Interviewer: The feature that stands out on this target is a glutamate on a helix, with a lysine right beside it: a negative charge and a positive one, side by side. The target is a CRM domain-containing protein from an unclassified Candidatus Bathyarchaeota archaeon, and the chain shown may be only one domain of it.
Target sequence: MTIPLEKLRRLRAQAHGLKPLVQIGKEGVTEAQVETIKRHLDHHELIKVKFNEHKDQRRELSAIIAEKTGSEQVSLTGNTLTLYRANPDPAKRKVSP
The binder is a nanobody, numbered here straight along the chain.
Starting nanobody: QVQLVESGGGLVQPGGSLRLSCAASGSISRIVEMGWYRQAPGEQRESVASMFIGNMPLYADSVKGRFTISRDNAKNTVALQMNSLKPEDTAVYYCHALFVSGDRRESYWGQGTQVTVSS

The predicted pose of the binder on its target:
Amino acid sequence: MTIPLEKLRRLRAQAHGLKPLVQIGKEGVTEAQVETIKRHLDHHELIKVKFNEHKDQRRELSAIIAEKTGSEQVSLTGNTLTLYRANPDPAKRKVSP
Amino acid sequence: QVQLVESGGGLVQPGGSLRLSCAASGSISRIVEMGWYRQAPGEQRESVASMFIGNMPLYADSVKGRFTISRDNAKNTVALQMNSLKPEDTAVYYCHALFVSGDRRESYWGQGTQVTVSS
């Protein structure tokens, strides 16, 4: 899935200052973390995930997380992945990309 | 540029076993994930099992303990051992590979292989 560049820039601006809601530790990407990320995306639509471990694989793991959560990768800056997924219920959408 | 070929589907009785196999060919040097999705009639395609780089498996809750994924990175093949099969496992099973190129991810899919669990 690919976000148009204009929307990507707006999402990155809205993500500035957000703190990570999920940490990737020694166990890597787990199904519990995938489900947790999905719940955060449902609530917030735009979230950050921080790599505390597996930093050398963060690009690959970021692609995997985005694929498994059905979200778009907005950025990977340092060790912090920013993800976006619009709430499927239009009435609950909070982020304007 | 990447092709995936599945094999090993078929008809089995409840409680039976099947082994699916998938081979990737083409420009395969940057595949970071290979795995299996399935789709039953009238349902959305769902993830079943994935093998990430570094031999990290991920399973859907519904198959955990019954299915085992294995990957041969040198041959870019992935296999799914399916034990204790239930009628609910009936679906078309698709091999999936995730390729990472720069800042973009690309998904590749096989044509699918039918698994039917029925008396």
């Amino acid at each position: 899935m690919t976000i148009p560049l204009e929307k990507l820039r707006r999402l990155r601006a809205q993500a500035h200052g957000l703190k990570p809601l999920v940490q990737i530790g020694k166990e890597g990407v787990t199904e519990a973390q995938v489900e947790t990320i999905k719940r955060h995306l449902d609530h917030h639509e735009l979230i950050k995930v921080k790599f505390n471990e597996h930093k050398d694989q963060r690009r690959e793991l970021s692609a995997i997380i985005a694929e498994k959560t059905g979200s778009e990768q907005v950025s990977l800056t340092g060790n912090t992945l920013t993800l976006y997924r619009a709430n499927p219920d239009p009435a609950k959408r909070k982020v304007s990309p | 540029q990447v092709q995936l070929v599945e094999s090993g589907g078929g008809l089995v009785q409840p409680g039976g076993s099947l082994r699916l196999s998938c081979a990737a060919s083409g420009s395969i040097s940057r595949i970071v994930e290979m795995g299996w999705y399935r789709q039953a009639p009238g349902e959305q395609r769902e993830s079943v099992a994935s093998m990430f780089i570094g031999n990290m498996p991920l399973y859907a809750d519904s198959v955990k303990g019954r299915f085992t994924i294995s990957r041969d990175n040198a041959k870019n093949t992935v296999a799914l051992q399916m034990n204790s099969l239930k009628p609910e496992d009936t679906a078309v099973y698709y091999c999936h590979a995730l390729f990472v190129s720069g800042d973009r991810r690309e998904s590749y899919w096989g044509q699918g292989t039918q698994v039917t669990v029925s008396s």
Where does it sit?

Designer: The glutamate is E67 and the lysine is K68. In the starting model, the binder's R105, in CDR3, forms a salt bridge with E67, and S107 hydrogen-bonds to it. E33 in CDR1 pairs with K68. Between them, V32, F52 and L98 pack around the target's I64. Both the structures and the binding effects here come from a structure prediction model's scoring of the interface, not from measurements.

Interviewer: Start with R105S. The arginine pairs with E67, packs on A63 and A66, and hydrogen-bonds to the backbone of S71. Is the variant a stronger binder than the current lead, or a weaker one?

Designer: A weaker one, by a plain margin in the prediction, so the starting design remains the current lead. The model doesn't place S105 confidently, so its new contacts can't be read. Serine is short and uncharged, which probably leaves E67 without its partner.

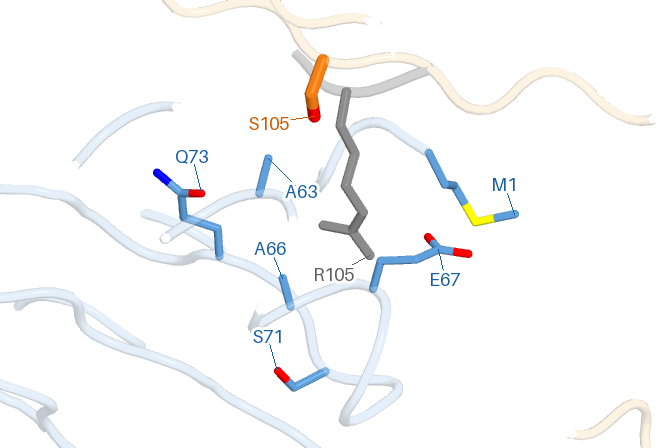
Close-up of R105S, with the old side chain in gray, the new one in orange and target residues including A63, A66, E67 and S71 in blue. In every panel, a dashed line is a polar contact in that particular model; a bond that most other predictions lack is treated as absent in the text.

Interviewer: Same position, R105Y, replacing the same arginine contacts. Does it hurt or help binding?

Designer: It hurts, and the predicted loss is large. The lead is unchanged. Y105 has no reliable placement either. Tyrosine has size, but no positive charge to offer E67, and that is the likely problem.

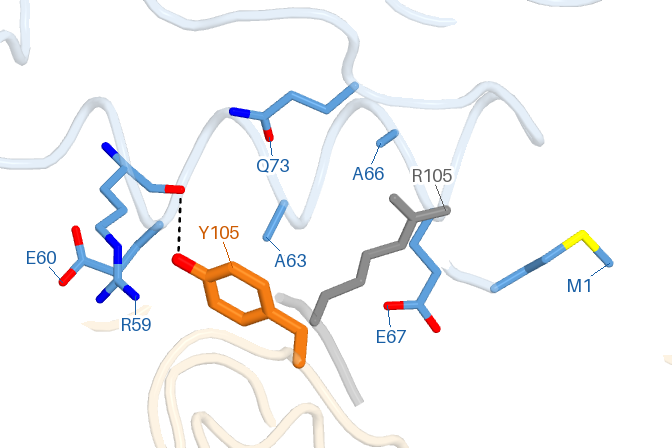
Close-up of R105Y beside target residues including A63, A66 and E67.

Interviewer: Now Y59A, in CDR2. The tyrosine comes only lightly near the target's E31. Does the substitution do anything to binding at all?

Designer: Not really; it is predicted to be neutral, and the lead stays as it was. A59 has the same slight contact with E31. The tyrosine side chain seems to contribute little here, so there is little to lose.

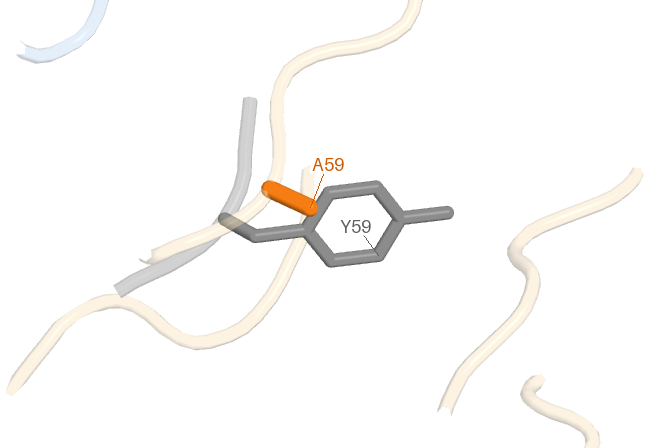
Close-up of Y59A, where no target residue is close enough to be drawn.

Interviewer: Next, a pair in CDR1: V32M with E33Q. V32 packs on E60 and I64, while E33 forms the salt bridge with K68. Claim: this design and the current lead bind about equally. True or false?

Designer: False; the variant is predicted to bind far worse, and it is dropped. Neither new side chain is placed with confidence. Glutamine has no negative charge for K68, which may matter, but the two substitutions came together and can't be separated.

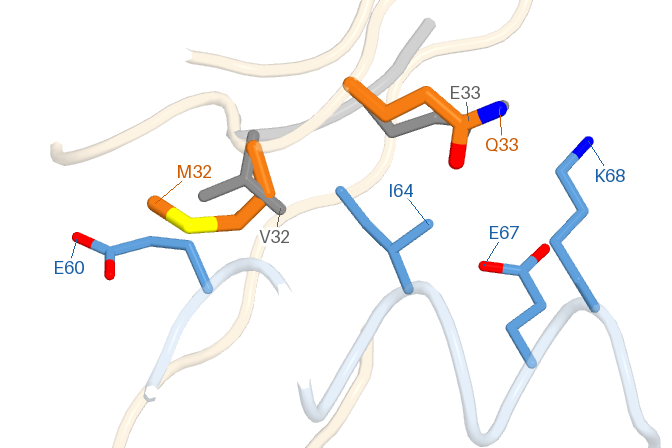
Close-up of V32M and E33Q beside target residues E60, I64, E67 and K68.

Interviewer: Moving to CDR3, L98P with V100G. L98 packs on A63, I64 and E67; V100 only grazes A63. Stronger or weaker than the lead?

Designer: Much weaker, according to the prediction, so the lead holds. The model gives no trustworthy position for P98 or G100. Both changes remove hydrophobic bulk, a plausible cause, though this design can't say which one matters more.

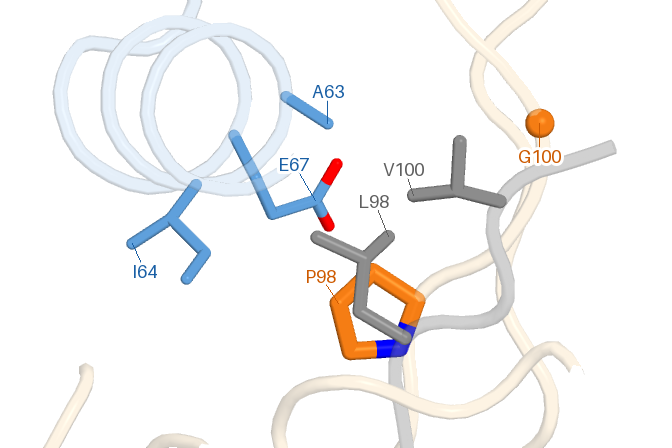
Close-up of L98P and V100G, laid onto the earlier design's pose, beside target residues A63, I64 and E67.

Interviewer: L58S with V100F, then. L58, in CDR2, packs on T30 and E31, and V100 is the residue grazing A63. Hurt or help?

Designer: Hurt, with a large predicted drop; the lead carries on unaltered. Neither S58 nor F100 can be located reliably. Serine is too small and polar to replace leucine's packing, which may explain part of it, but the effect of the phenylalanine is not isolated.

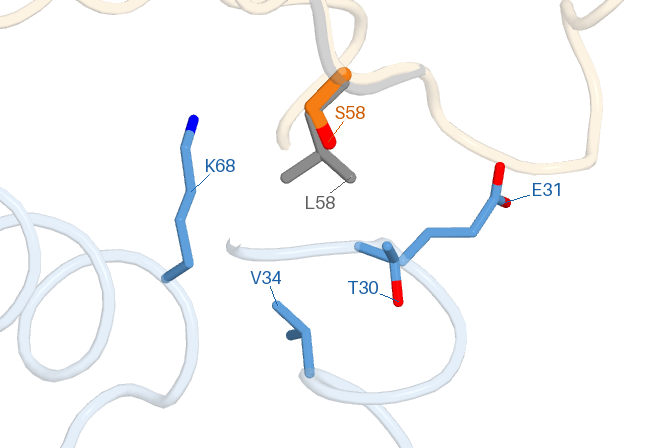
Close-up of L58S, laid onto the earlier design's pose, beside target residues T30, E31, V34 and K68.

Interviewer: S107N is a single substitution. The serine hydrogen-bonds to E67. Does the change affect binding?

Designer: Yes, it is expected to weaken it, plainly though not drastically. The lead keeps its serine. N107 has no clear placement. Asparagine can also hydrogen-bond, so its larger size may be the trouble, but the contacts don't settle it.

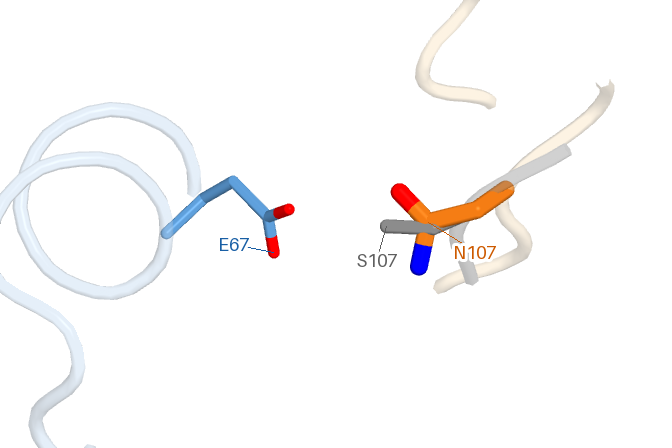
Close-up of S107N beside target residue E67.

Interviewer: Two in CDR2: F52M and L58E. F52 packs on V29 and I64, L58 on T30 and E31. Claim: the variant matches the lead. True or false?

Designer: False; it is predicted to bind far worse, and it goes no further. Both new side chains lack a dependable position. E58 would bring a negative charge near the target's own E31, a likely source of repulsion, but F52M came along with it and may share the blame.

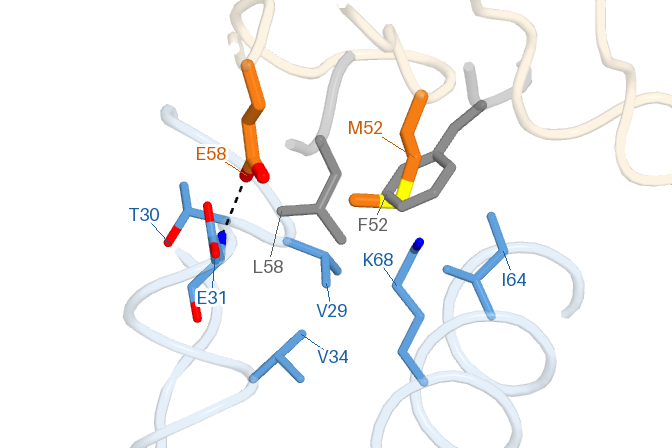
Close-up of F52M and L58E beside target residues including V29, T30, E31 and I64.

Interviewer: Here L98P appears alone, with V100 left in place. The leucine packs on A63, I64 and E67. A stronger binder, or a weaker one?

Designer: A much weaker one in the prediction, and the lead stands. P98 isn't confidently placed. This isolates the proline: it is enough for a large predicted loss without any change at 100. Proline is smaller and more rigid than leucine, so it probably can't fill the same space.

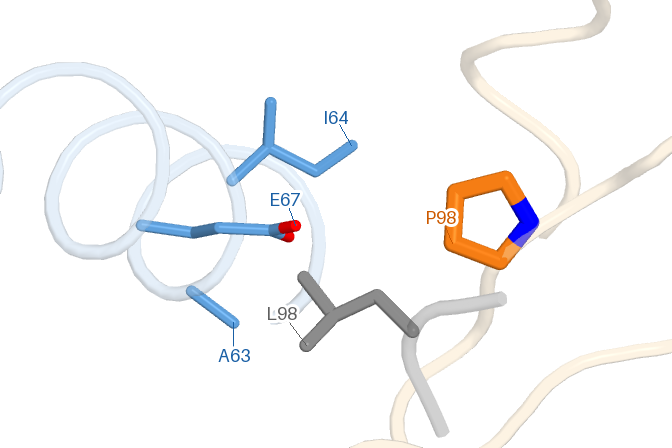
Close-up of L98P on its own beside target residues A63, I64 and E67.

Interviewer: Back to 105 with R105L. The arginine's contacts are as before: E67, A63, A66 and the S71 backbone. Help or hurt?

Designer: It hurts, by a wide predicted margin, and R105 stays in the lead. L105 has no reliable pose. Leucine is hydrophobic but uncharged, so E67 again seems to be left unpaired. Serine, tyrosine and leucine all share that lack.

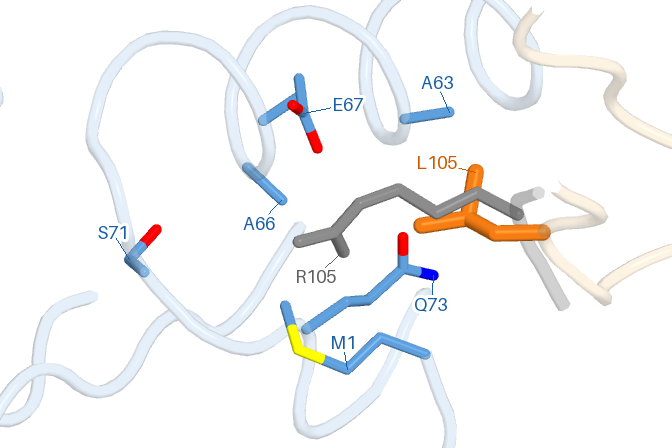
Close-up of R105L beside target residues including A63, A66, E67 and S71.

Interviewer: V100L comes next, without any partner. V100 has only that light touch on A63. Does it do anything to binding?

Designer: Yes, it is predicted to strengthen it, by a clear margin. This design becomes the current lead, so every later substitution is made with L100 in place. L100 now packs on R59, E60 and A63. The longer hydrophobic side chain probably covers more of the helix than valine could.

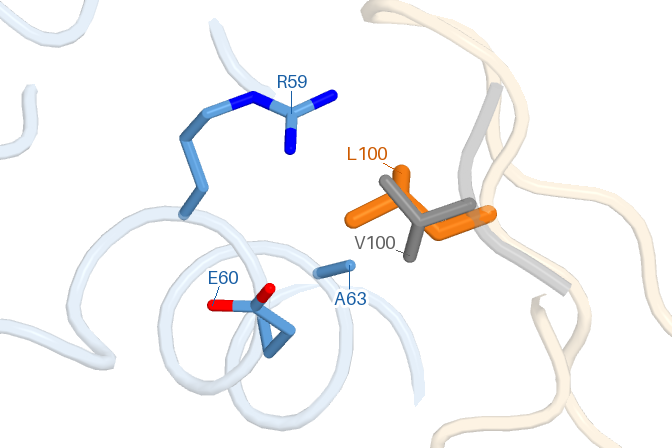
Close-up of V100L beside target residues R59, E60 and A63.

Interviewer: Then L100R, at the same position. The leucine packs on R59, E60 and A63. True or false: the variant and the lead bind about equally?

Designer: False; the arginine variant is predicted to be far worse, so L100 is kept. R100 can't be placed confidently. A charged side chain replaces a hydrophobic one, and E60 nearby doesn't appear to make up for the lost packing.

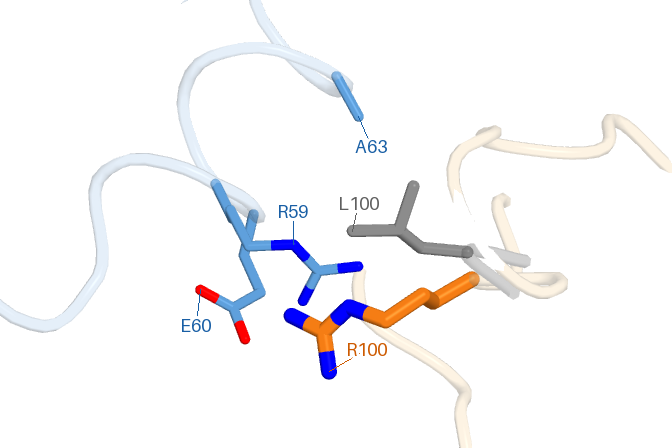
Close-up of L100R, laid onto the earlier design's pose, beside target residues R59, E60 and A63.

Interviewer: G102T, also in CDR3. The glycine's backbone hydrogen-bonds to R59. Stronger, weaker or level?

Designer: Level; the two are predicted to bind equivalently, and the lead keeps its glycine. T102 only brushes R59, but the backbone of neighboring S101 now hydrogen-bonds to it. H96 gains a hydrogen bond to E67, while R105 stops packing on that residue. These gains and losses may roughly cancel.

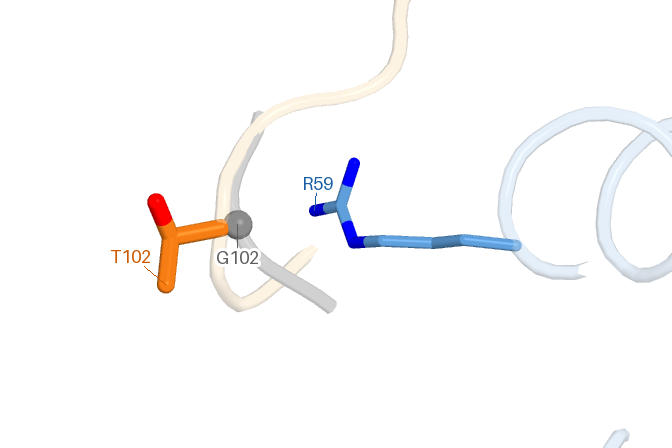
Close-up of G102T beside target residue R59.

Interviewer: I53T with L100D. I53, in CDR2, packs on E60, and L100 on R59, E60 and A63. Does the pair hurt or help?

Designer: It hurts, and the predicted loss is large; the lead is untouched. Neither T53 nor D100 has a confident position. Both are more polar than what they replace, which fits a loss of hydrophobic packing, but their shares can't be told apart.

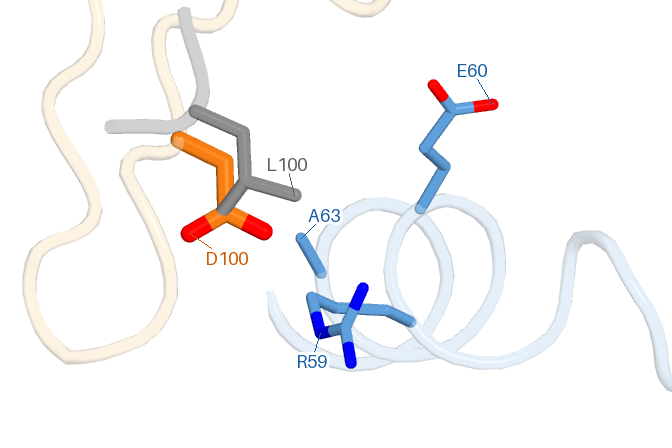
Close-up of L100D beside target residues R59, E60 and A63.

Interviewer: M56K and L58Q, both in CDR2. M56 sits lightly by G28, and L58 packs on T30 and E31. Any effect on binding?

Designer: Yes, a plain predicted weakening, so neither is adopted. K56 finds no lasting contact, and Q58 touches V29, T30 and E31 only weakly. The binder's R30 gains a salt bridge with E60, but S47 loses its hydrogen bond to K68. Polar glutamine is probably a poor stand-in for leucine, though M56K is not ruled out as a cause.

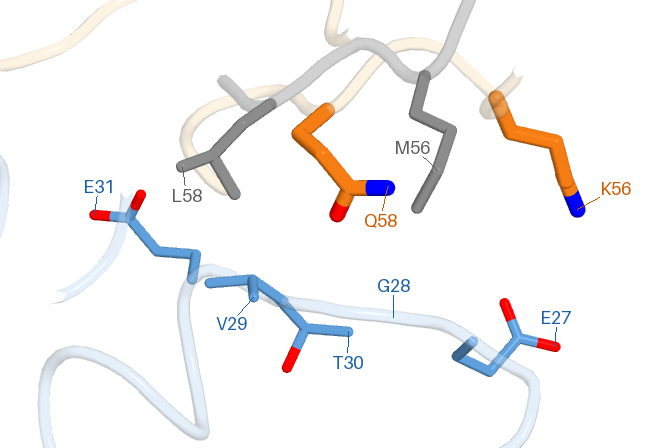
Close-up of M56K and L58Q beside target residues including G28, V29, T30 and E31.

Interviewer: R30K with F52L. R30, in CDR1, has no steady contact in the lead, while F52 packs on V29, I64 and K68. Claim: the variant only equals the lead. True or false?

Designer: False; it is predicted to bind far better, and it takes over as the lead. K30 still touches nothing steadily. L52 keeps V29 and I64. Nearby, E33 now also packs on K68, and I53 and M56 both reach L61. A smaller hydrophobic side chain at 52 may let its neighbors settle closer, but R30K came with it, so the credit isn't proven.

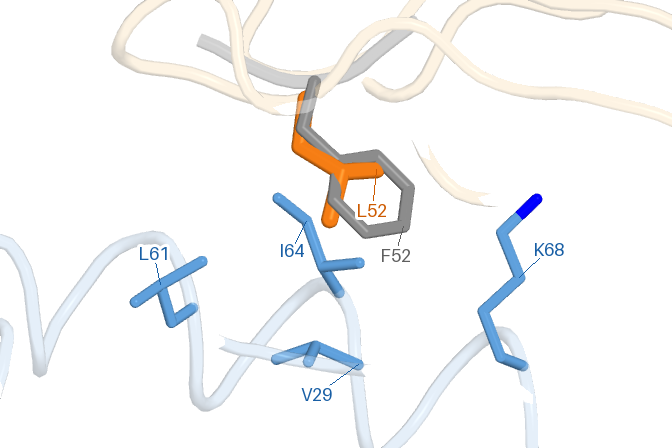
Close-up of F52L beside target residues V29, L61, I64 and K68.

Interviewer: So which design finishes best?

Designer: This last one, carrying R30K, F52L and V100L. It is predicted to bind far better than the starting nanobody, with a confidently modelled interface.
Final nanobody: QVQLVESGGGLVQPGGSLRLSCAASGSISKIVEMGWYRQAPGEQRESVASMLIGNMPLYADSVKGRFTISRDNAKNTVALQMNSLKPEDTAVYYCHALFLSGDRRESYWGQGTQVTVSS

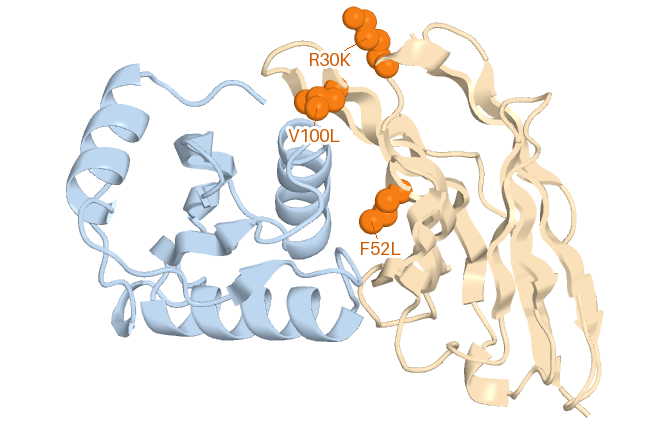
The whole final complex, with the target in pale blue, the binder in pale orange and the side chains that differ from the start, at 30, 52 and 100, as orange spheres.

Interviewer: What does this target want from a binder?

Designer: The predictions favor matching its charges and covering the hydrophobic ground between them. For E67, keep a positive charge at 105: serine, tyrosine and leucine all lose there, and lysine is untried. Keep the small serine at 107 too. For K68, a negative charge at 33 looks valuable, though E33Q was only seen alongside V32M.

Around A63 and I64, the predictions favor leucine at 98, not proline, and leucine at 100, which beats valine. Arginine at 100 loses on its own, and aspartate loses in company with I53T, so avoid charge there.

In CDR2, hydrophobic side chains suit 52, 53 and 58. Leucine at 52 looks promising, with the credit shared with R30K. At 58, serine, glutamate and glutamine all appear in weaker designs, but each time with a second substitution. Positions 59 and 102 look tolerant of the one change tried at each, so they are reasonable places to vary. Whether any of these designs really binds is still unknown.